Substitutions in a minibinder against FabG

The target is the putative 3-oxoacyl-[acyl-carrier-protein] reductase FabG from Streptomyces.

Target sequence: MTYVAARDVLHANLLSAFLVMKHLMPLAPEPGASIVCVSSRLGMVGMPDQTLYSAAKGGLIALARGAAMEWASRNIRVNVVAPGLTATPIIEASFQRRPDPAAYRRVREDSVPLRRLAAPEEVADAVLFLACPESSDVTGAVLPVDGGYTAF

Starting minibinder sequence: SDIPLDPIILVEGEMTPAELRNAILRAIDITLELAKERADAGLPPRTHGIRIRRVGDRVTVEPVEP

A model of the two together, with the target as the first chain:
């Protein structure tokens, strides 16, 4: 991987996240707010050919924890949802490009303890919990939504 | 890679759980749309900020730019 390609990955996935969080902070109101960052299981564990992506997603987790500490006095909570492989249109399309899409999907599902991809709705429900007052004492947390992938 | 979805979602103000769930699903859709637009334009992906808040009697879901 070239220097320029590596820089672009880190810029797109880590520096951009920092700049977004910096931009969002002045918008947060006095009664408090919830910021939920969507990272990845690959910010928690490694996978071949994903080294810089994992570095960026791991860095996002670290940034979120730092922001949680800095913004706690303003009653702004900052938490992370770390999805595993999720059945989005882009991921579904990538399966269809494989020589045997059904077999490839089955291999990917079998790599996960719950034996399925997360639905986008399941990721959204984790974000909902961290955004709702029911999680009012939760800040700096990382919540995997990965079918148990990072638990073993 | 696992998911090309990486929004940072700011939620402010009070909403019912149903309103907020719908807003979060919309935020995910917006992020995927923006990612597709960038890919179609030959631009590298980026992290998107999404702001969810109540304005009047409506819940708004808006991308924010750094």
């Amino acid at each position: 991987m070239t220097y320029v390609a590596a820089r672009d990955v880190l810029h797109a996935n880590l520096l951009s996240a920092f700049l977004v969080m910096k931009h969002l902070m002045p918008l947060a109101p006095e009664p408090g707010a919830s910021i939920v960052c969507v990272s990845s299981r690959l910010g928690m564990v490694g996978m071949p050919d994903q080294t810089l992506y994992s570095a960026a997603k791991g860095g996002l987790i670290a940034l979120a924890r730092g922001a949680a500490m800095e913004w706690a006095s303003r009653n702004i909570r900052v938490n992370v949802v770390a999805p595993g492989l999720t059945a989005t249109p882009i991921i579904e399309a990538s399966f269809q490009r494989r020589p045997d899409p059904a077999a490839y999907r089955r291999v990917r599902e079998d790599s996960v303890p719950l034996r399925r991809l997360a639905a986008p709705e399941e990721v959204a429900d984790a974000v909902l919990f961290l955004a709702c007052p029911e999680s009012s004492d939760v800040t700096g947390a990382v919540l995997p939504v990965d079918g148990g992938y990072t638990a073993f | 890679s696992d998911i090309p979805l990486d929004p940072i979602i700011l939620v402010e103000g009070e909403m019912t759980p149903a309103e907020l769930r719908n807003a979060i699903l919309r935020a995910i859709d917006i992020t995927l749309e923006l990612a597709k637009e960038r890919a179609d334009a030959g631009l590298p992906p980026r992290t998107h900020g999404i702001r969810i808040r109540r304005v009047g009697d409506r819940v708004t879901v808006e991308p924010v730019e750094p």

Every structure and binding outcome described here comes from computation, and none from measurement.

Under D2E/R46H, predicted binding to the target is essentially unaffected. The binder's loop residue D2 forms a salt bridge with target R41 and rests on L85, whereas the longer glutamate only grazes them. Binder position 46 stays marginal, and binder T47 gains a hydrogen bond to target S16. These changes may offset one another, and the starting design remains the running best.

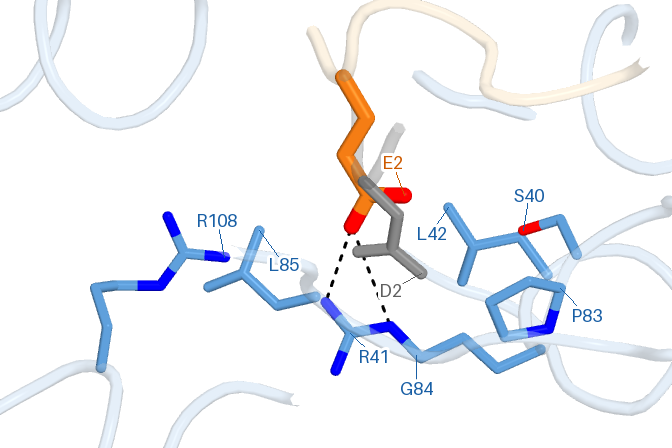
Binder D2E, with the old side chain in gray, the new one in orange and target residues, including R41, L85 and R108, in blue. Dashes in these pictures mark polar contacts in a single prediction; the discussion ignores those that don't recur across predictions.

For the A39R variant, the computed strength of binding persists. A39, in the binder's helix, has no stable partner, and arginine just reaches target I90. Binder R21 gains contact with target E121 while binder L20 loses target A131. The substitution is not kept.

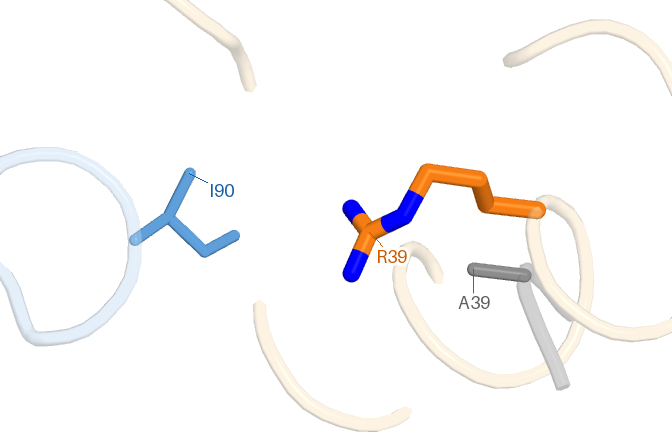
Binder A39R beside target I90.

The binding outlook for P17A is predicted to be neutral. Proline and alanine at this helix position both merely brush target L128, so the exchange appears to neither add nor remove anything useful. The running best is unchanged.

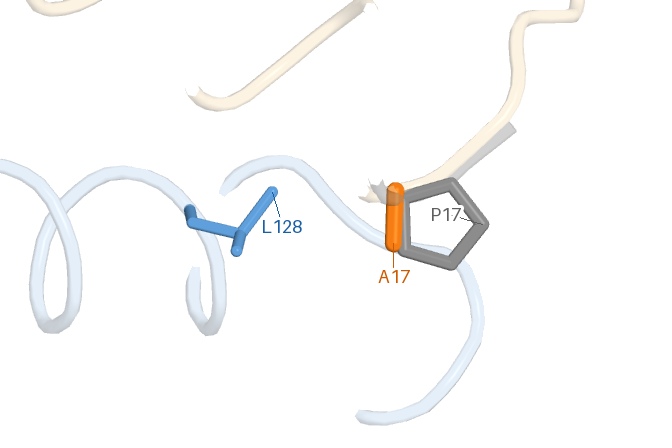
Binder P17A beside target L128.

Under P66S, modelled binding is about the same. The binder's terminal proline lies against target L19 and V20, while serine only skims V20 and H23. This hydrophobic contact at the chain end seems to contribute little, and the serine is not carried forward.

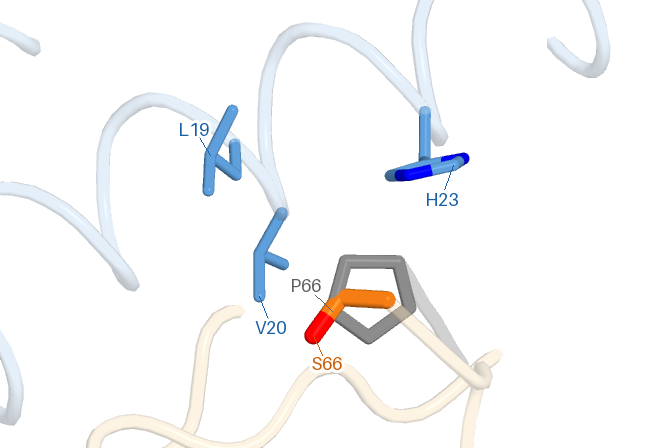
Binder P66S with target L19, V20 and H23.

For the I8L variant, the predicted strength of binding shrinks. I8, on the binder's first strand, sits among target A17, V20, M21, L24 and C37. Leucine keeps most of these neighbours but exchanges L24 for I35. Since the two side chains are alike in size and hydrophobicity, shape is the likely cause: beta-branched isoleucine favors a strand and may fit this surface better. I8 stays.

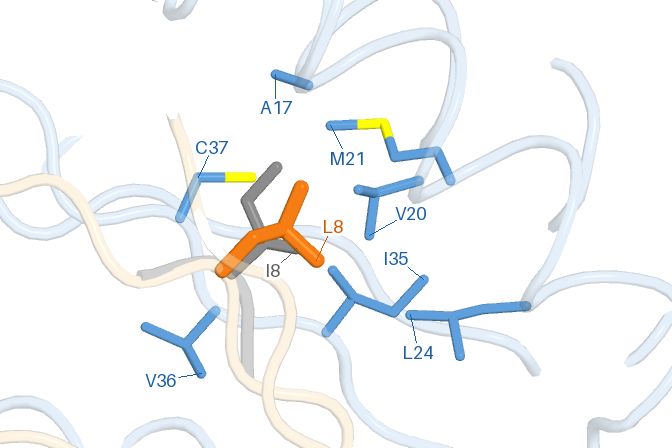
Binder I8L among target A17, V20, M21, L24, I35 and C37.

With E12M/R21N, the computed binding outlook is strongly negative. In the running best, E12 on the first strand meets target P29, and R21 on the helix forms a salt bridge with target D125 while lying against L128. The variant cannot be placed reliably on the target, so its contacts are unknown. Short, neutral asparagine could not keep the salt bridge, but either substitution may be responsible, and both are discarded.

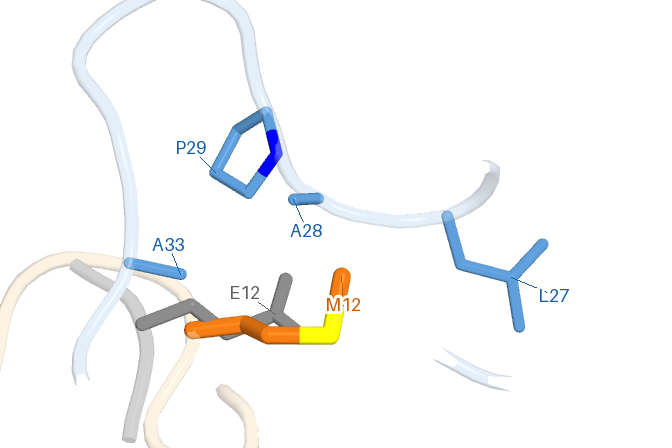
Binder E12M near target L27, A28, P29 and A33.

Under P7R/T47I, binding is predicted to be far worse. Arginine at binder position 7 preserves both the backbone hydrogen bond and the packing with target V38. In a binder loop, T47 makes backbone hydrogen bonds to target A12 and S16, and isoleucine loses these, simply resting on N13 and A17. The cost may come from the lost bonds, from a charge placed beside a hydrophobic residue, or from both. Neither substitution is kept.

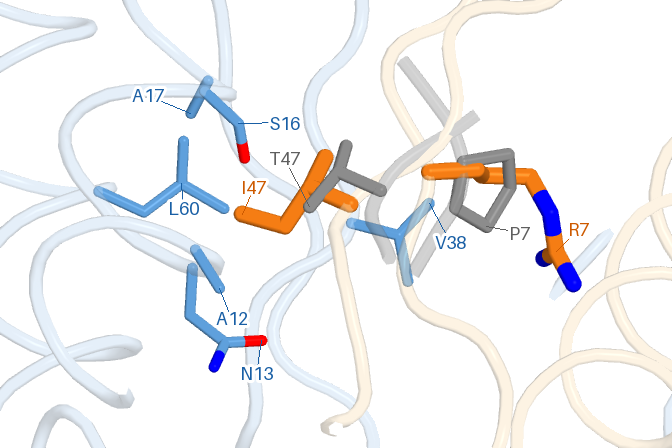
Binder P7R/T47I with target A12, N13, S16, A17, V38 and L60.

For the I9D/L20D variant, the expected strength of binding falls sharply. Binder I9 pairs its backbone with target V36, and binder L20 lies on target L128 and A131. With the aspartates, no dependable bound arrangement emerges. Aspartate is a poor strand former and is costly to bury, which plausibly explains the result, although the two effects cannot be separated. The variant is dropped.

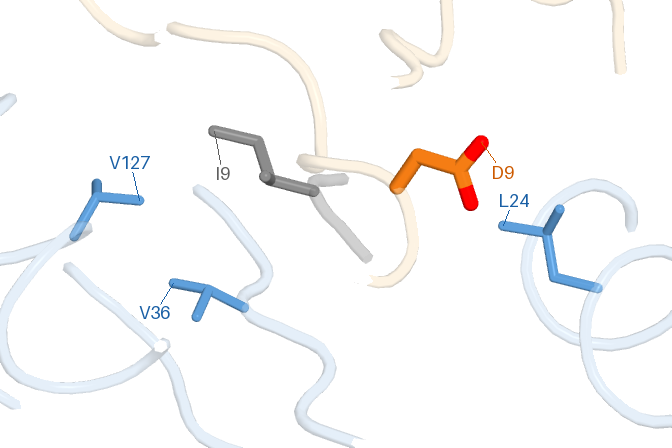
Binder I9D near target L24, V36 and V127.

The predicted binding outlook for I3S/P17R is positive. Binder I3 has no lasting contact, whereas serine lightly meets target Y53, T86, T88 and I91. On the helix, arginine extends well beyond proline, lying against target L128 and C132 and forming a salt bridge with E134. Binder L5 also gains contact with target V123. Either substitution could supply the benefit, and the pair becomes part of the running best.

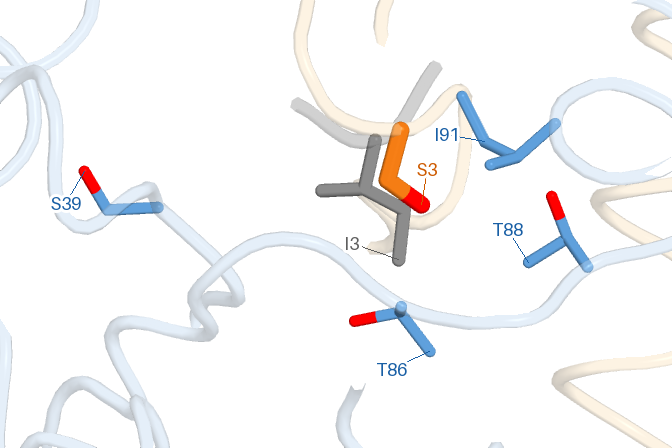
Binder I3S with target S39, T86, T88 and I91.

Under R46K, computed binding is little changed from the new running best. Arginine in this binder loop grazes target A12 and V20, and lysine grazes A12, N13 and S16. A swap that conserves charge at the rim apparently matters little, and R46 stays.

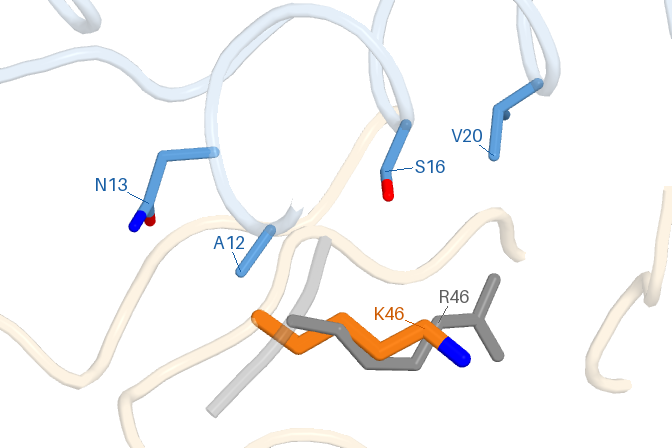
Binder R46K near target A12, N13, S16 and V20.

For the I9V/R21N variant, the modelled strength of binding declines. Valine maintains the backbone pairing with target V36, and asparagine still touches target L128, but the salt bridge to D125 disappears. Both variants containing R21N fare poorly, which suggests that this charge pair matters, though neither isolates it and the smaller valine may also contribute. Both substitutions are set aside.

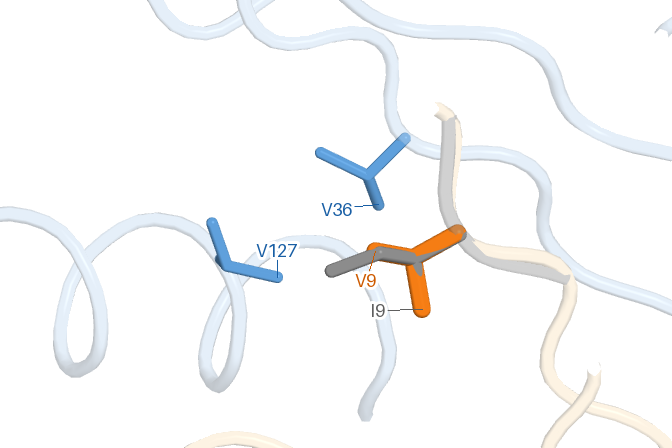
Binder I9V with target V36 and V127.

With E12L/R46E, the predicted binding outlook is negative. Leucine retains target P29 and adds A28, while glutamate at binder position 46 stays peripheral, near target A12 and N13. Farther away, binder V64 and P66 lose their contacts with target H23 and L19, respectively. The local contacts do not explain the decline, which might reflect these distant losses or the charge reversal. The running best stands.

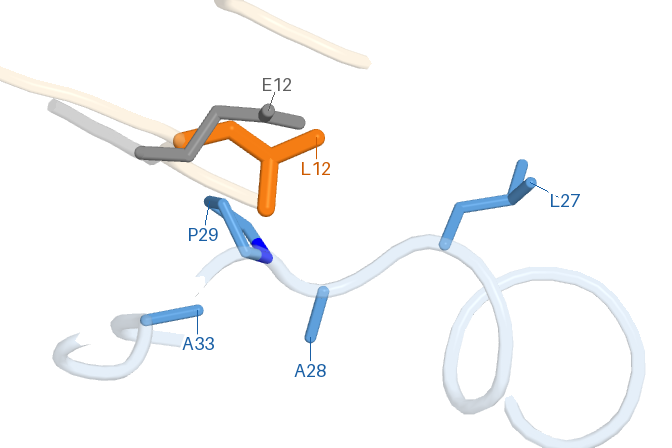
Binder E12L near target L27, A28, P29 and A33.

Under L5D/L10N, binding is expected to be worse. Aspartate gives up the contact of binder L5 with target V123. Asparagine still lies against target L24 and I35, but sets a polar amide where leucine offered a hydrophobic match. Binder D2 and P4 also lose target L42 and I90, respectively, although binder D6 gains V38. Poorer hydrophobic burial at one or both sites is a reasonable inference, and the leucines are retained.

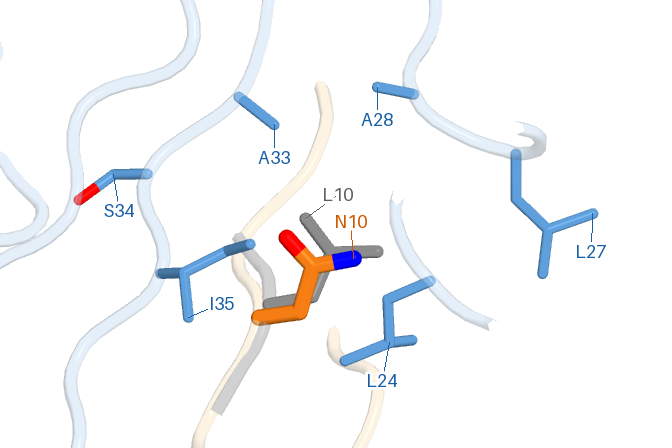
Binder L10N among target L24, L27, A33 and I35.

For the P7M variant, the predicted strength of binding grows. Like proline, methionine in this strand position bonds through its backbone to target V38 and lies against it. The new contacts arise elsewhere, between binder L10 and target L27 and between binder I28 and target P120. A flexible, uncharged side chain may let the strand and helix settle more closely. The gain belongs to this substitution alone, and it joins the running best.

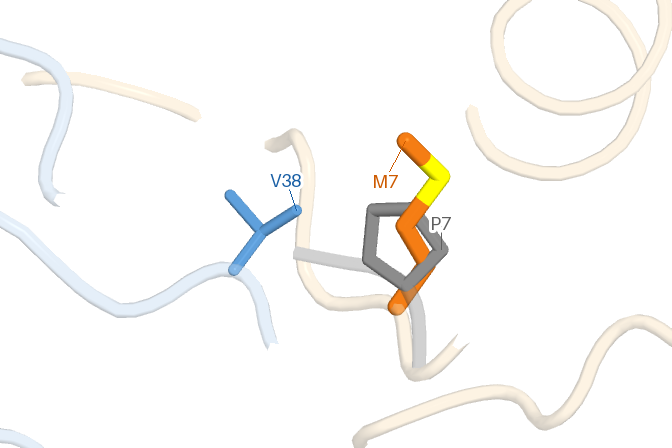
Binder P7M beside target V38.

The computed binding outlook for R51W/E65T is neutral. On the binder's second strand, tryptophan rests on target L27 just as arginine does, finding no further partner for its ring. Threonine loses the backbone hydrogen bond from binder E65 to target H23, apparently at little cost. Neither substitution is adopted.

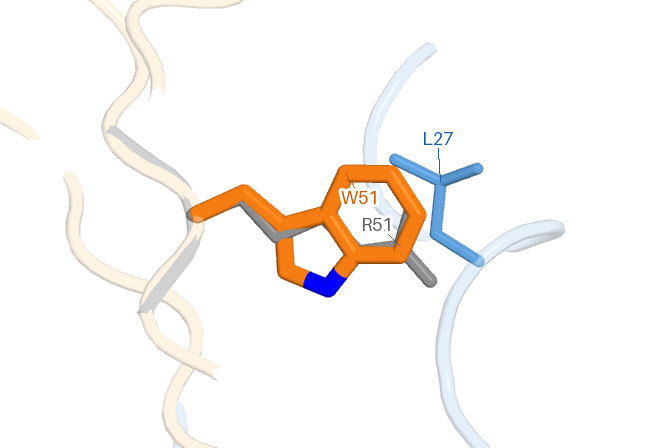
Binder R51W beside target L27.

Under R17I/R51V, predicted binding is about the same. Isoleucine loses the salt bridge to target E134 and only brushes L128 and C132, while valine makes only glancing contact with target L24 and L27. The contacts of both arginines therefore seem dispensable, which cautions against crediting the earlier I3S/P17R gain to arginine alone. The running best keeps R17 and R51.

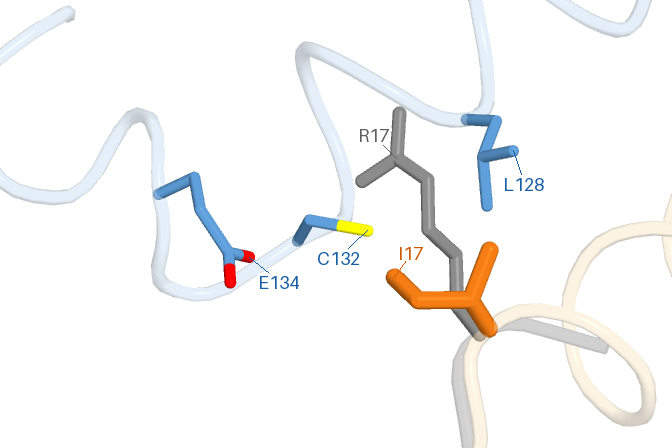
Binder R17I with target L128, C132 and E134.

For the P4A/E12Y variant, the modelled strength of binding increases. Alanine keeps proline's contact with target I90 but not with T88, and tyrosine covers target A33 as well as P29. New hydrogen bonds join binder S3, D6 and P45 to target T88, Y53 and N13, respectively, while the bond from binder E65 to target H23 is lost. A more pliable loop and a broader aromatic contact could each help, and both substitutions are carried forward.

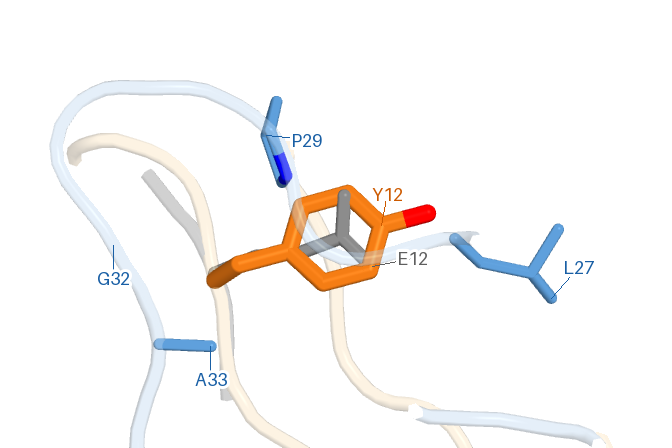
Binder E12Y with target L27, P29, G32 and A33.

With G49A/R51H, the binding outlook is predicted to be neutral. On the second strand, alanine's methyl group settles on target V20, which glycine scarcely reaches, while histidine loses arginine's contact with target L27. Binder L10 and Y12 gain contacts with target V20 and L24, respectively, but binder I8 loses V20 and binder D2 packs less against target R41 and G84. The interface seems rearranged without net benefit, and the variant is not kept.

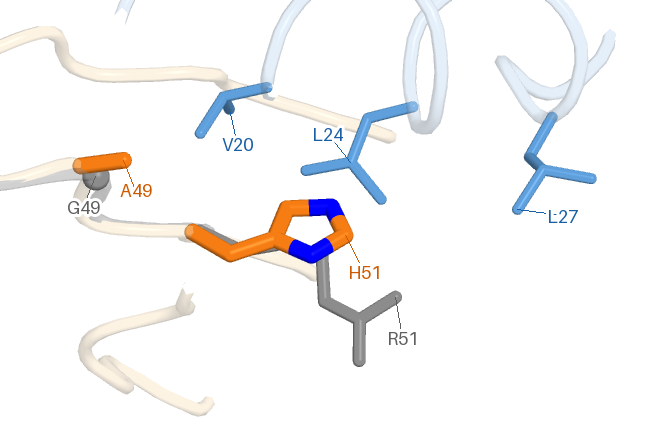
Binder G49A/R51H with target V20, L24 and L27.

The best design overall carries I3S/P4A/P7M/E12Y/P17R. It is predicted to bind far better than the starting design, and its interface is modelled with confidence.

Final sequence: SDSALDMIILVYGEMTRAELRNAILRAIDITLELAKERADAGLPPRTHGIRIRRVGDRVTVEPVEP

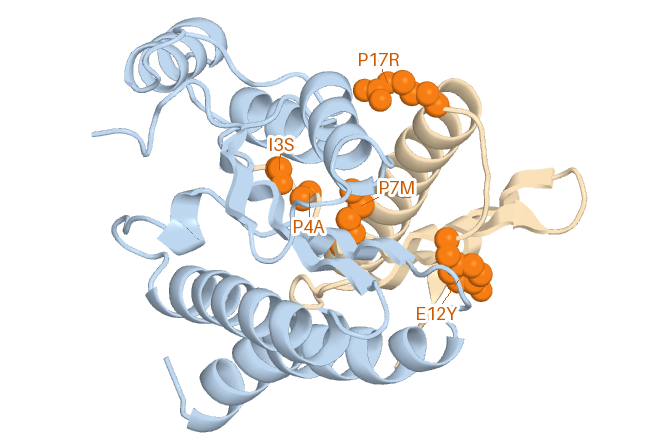
The final complex, with the target in pale blue, the binder in pale orange and the side chains that differ from the start as orange spheres.

The predictions favor a binder whose first strand pairs with the target's, through backbone bonds from binder positions 7, 9 and 11 to target V38, V36 and S34. Hydrophobic side chains suit this strand: methionine is preferred to proline at 7 and isoleucine to leucine at 8, the only preferences isolated by single substitutions. Paired changes also support I9, L10 and an aromatic Y12, whereas variants with methionine or leucine at 12 fare worse. Alongside the strand, the binder's helix lays L20, I24, L25 and I28 on the target surface around A124 and L128, with a positive side chain at binder position 21 facing target D125.

In the binder's N-terminal loop, the favored design has small residues at 3 and 4, leucine at 5, and aspartates at 2 and 6 that pair with target R41 and K57. A later binder loop retains T47, which hydrogen bonds to the target backbone. Binder positions 17, 39, 51, 65 and 66 appear tolerant of the substitutions tried. With the caution that paired substitutions share responsibility, the predictions argue against charged or polar side chains at binder positions 5, 7, 9, 10 and 20, and against giving up the salt bridge of R21 or the hydrogen bonding of T47.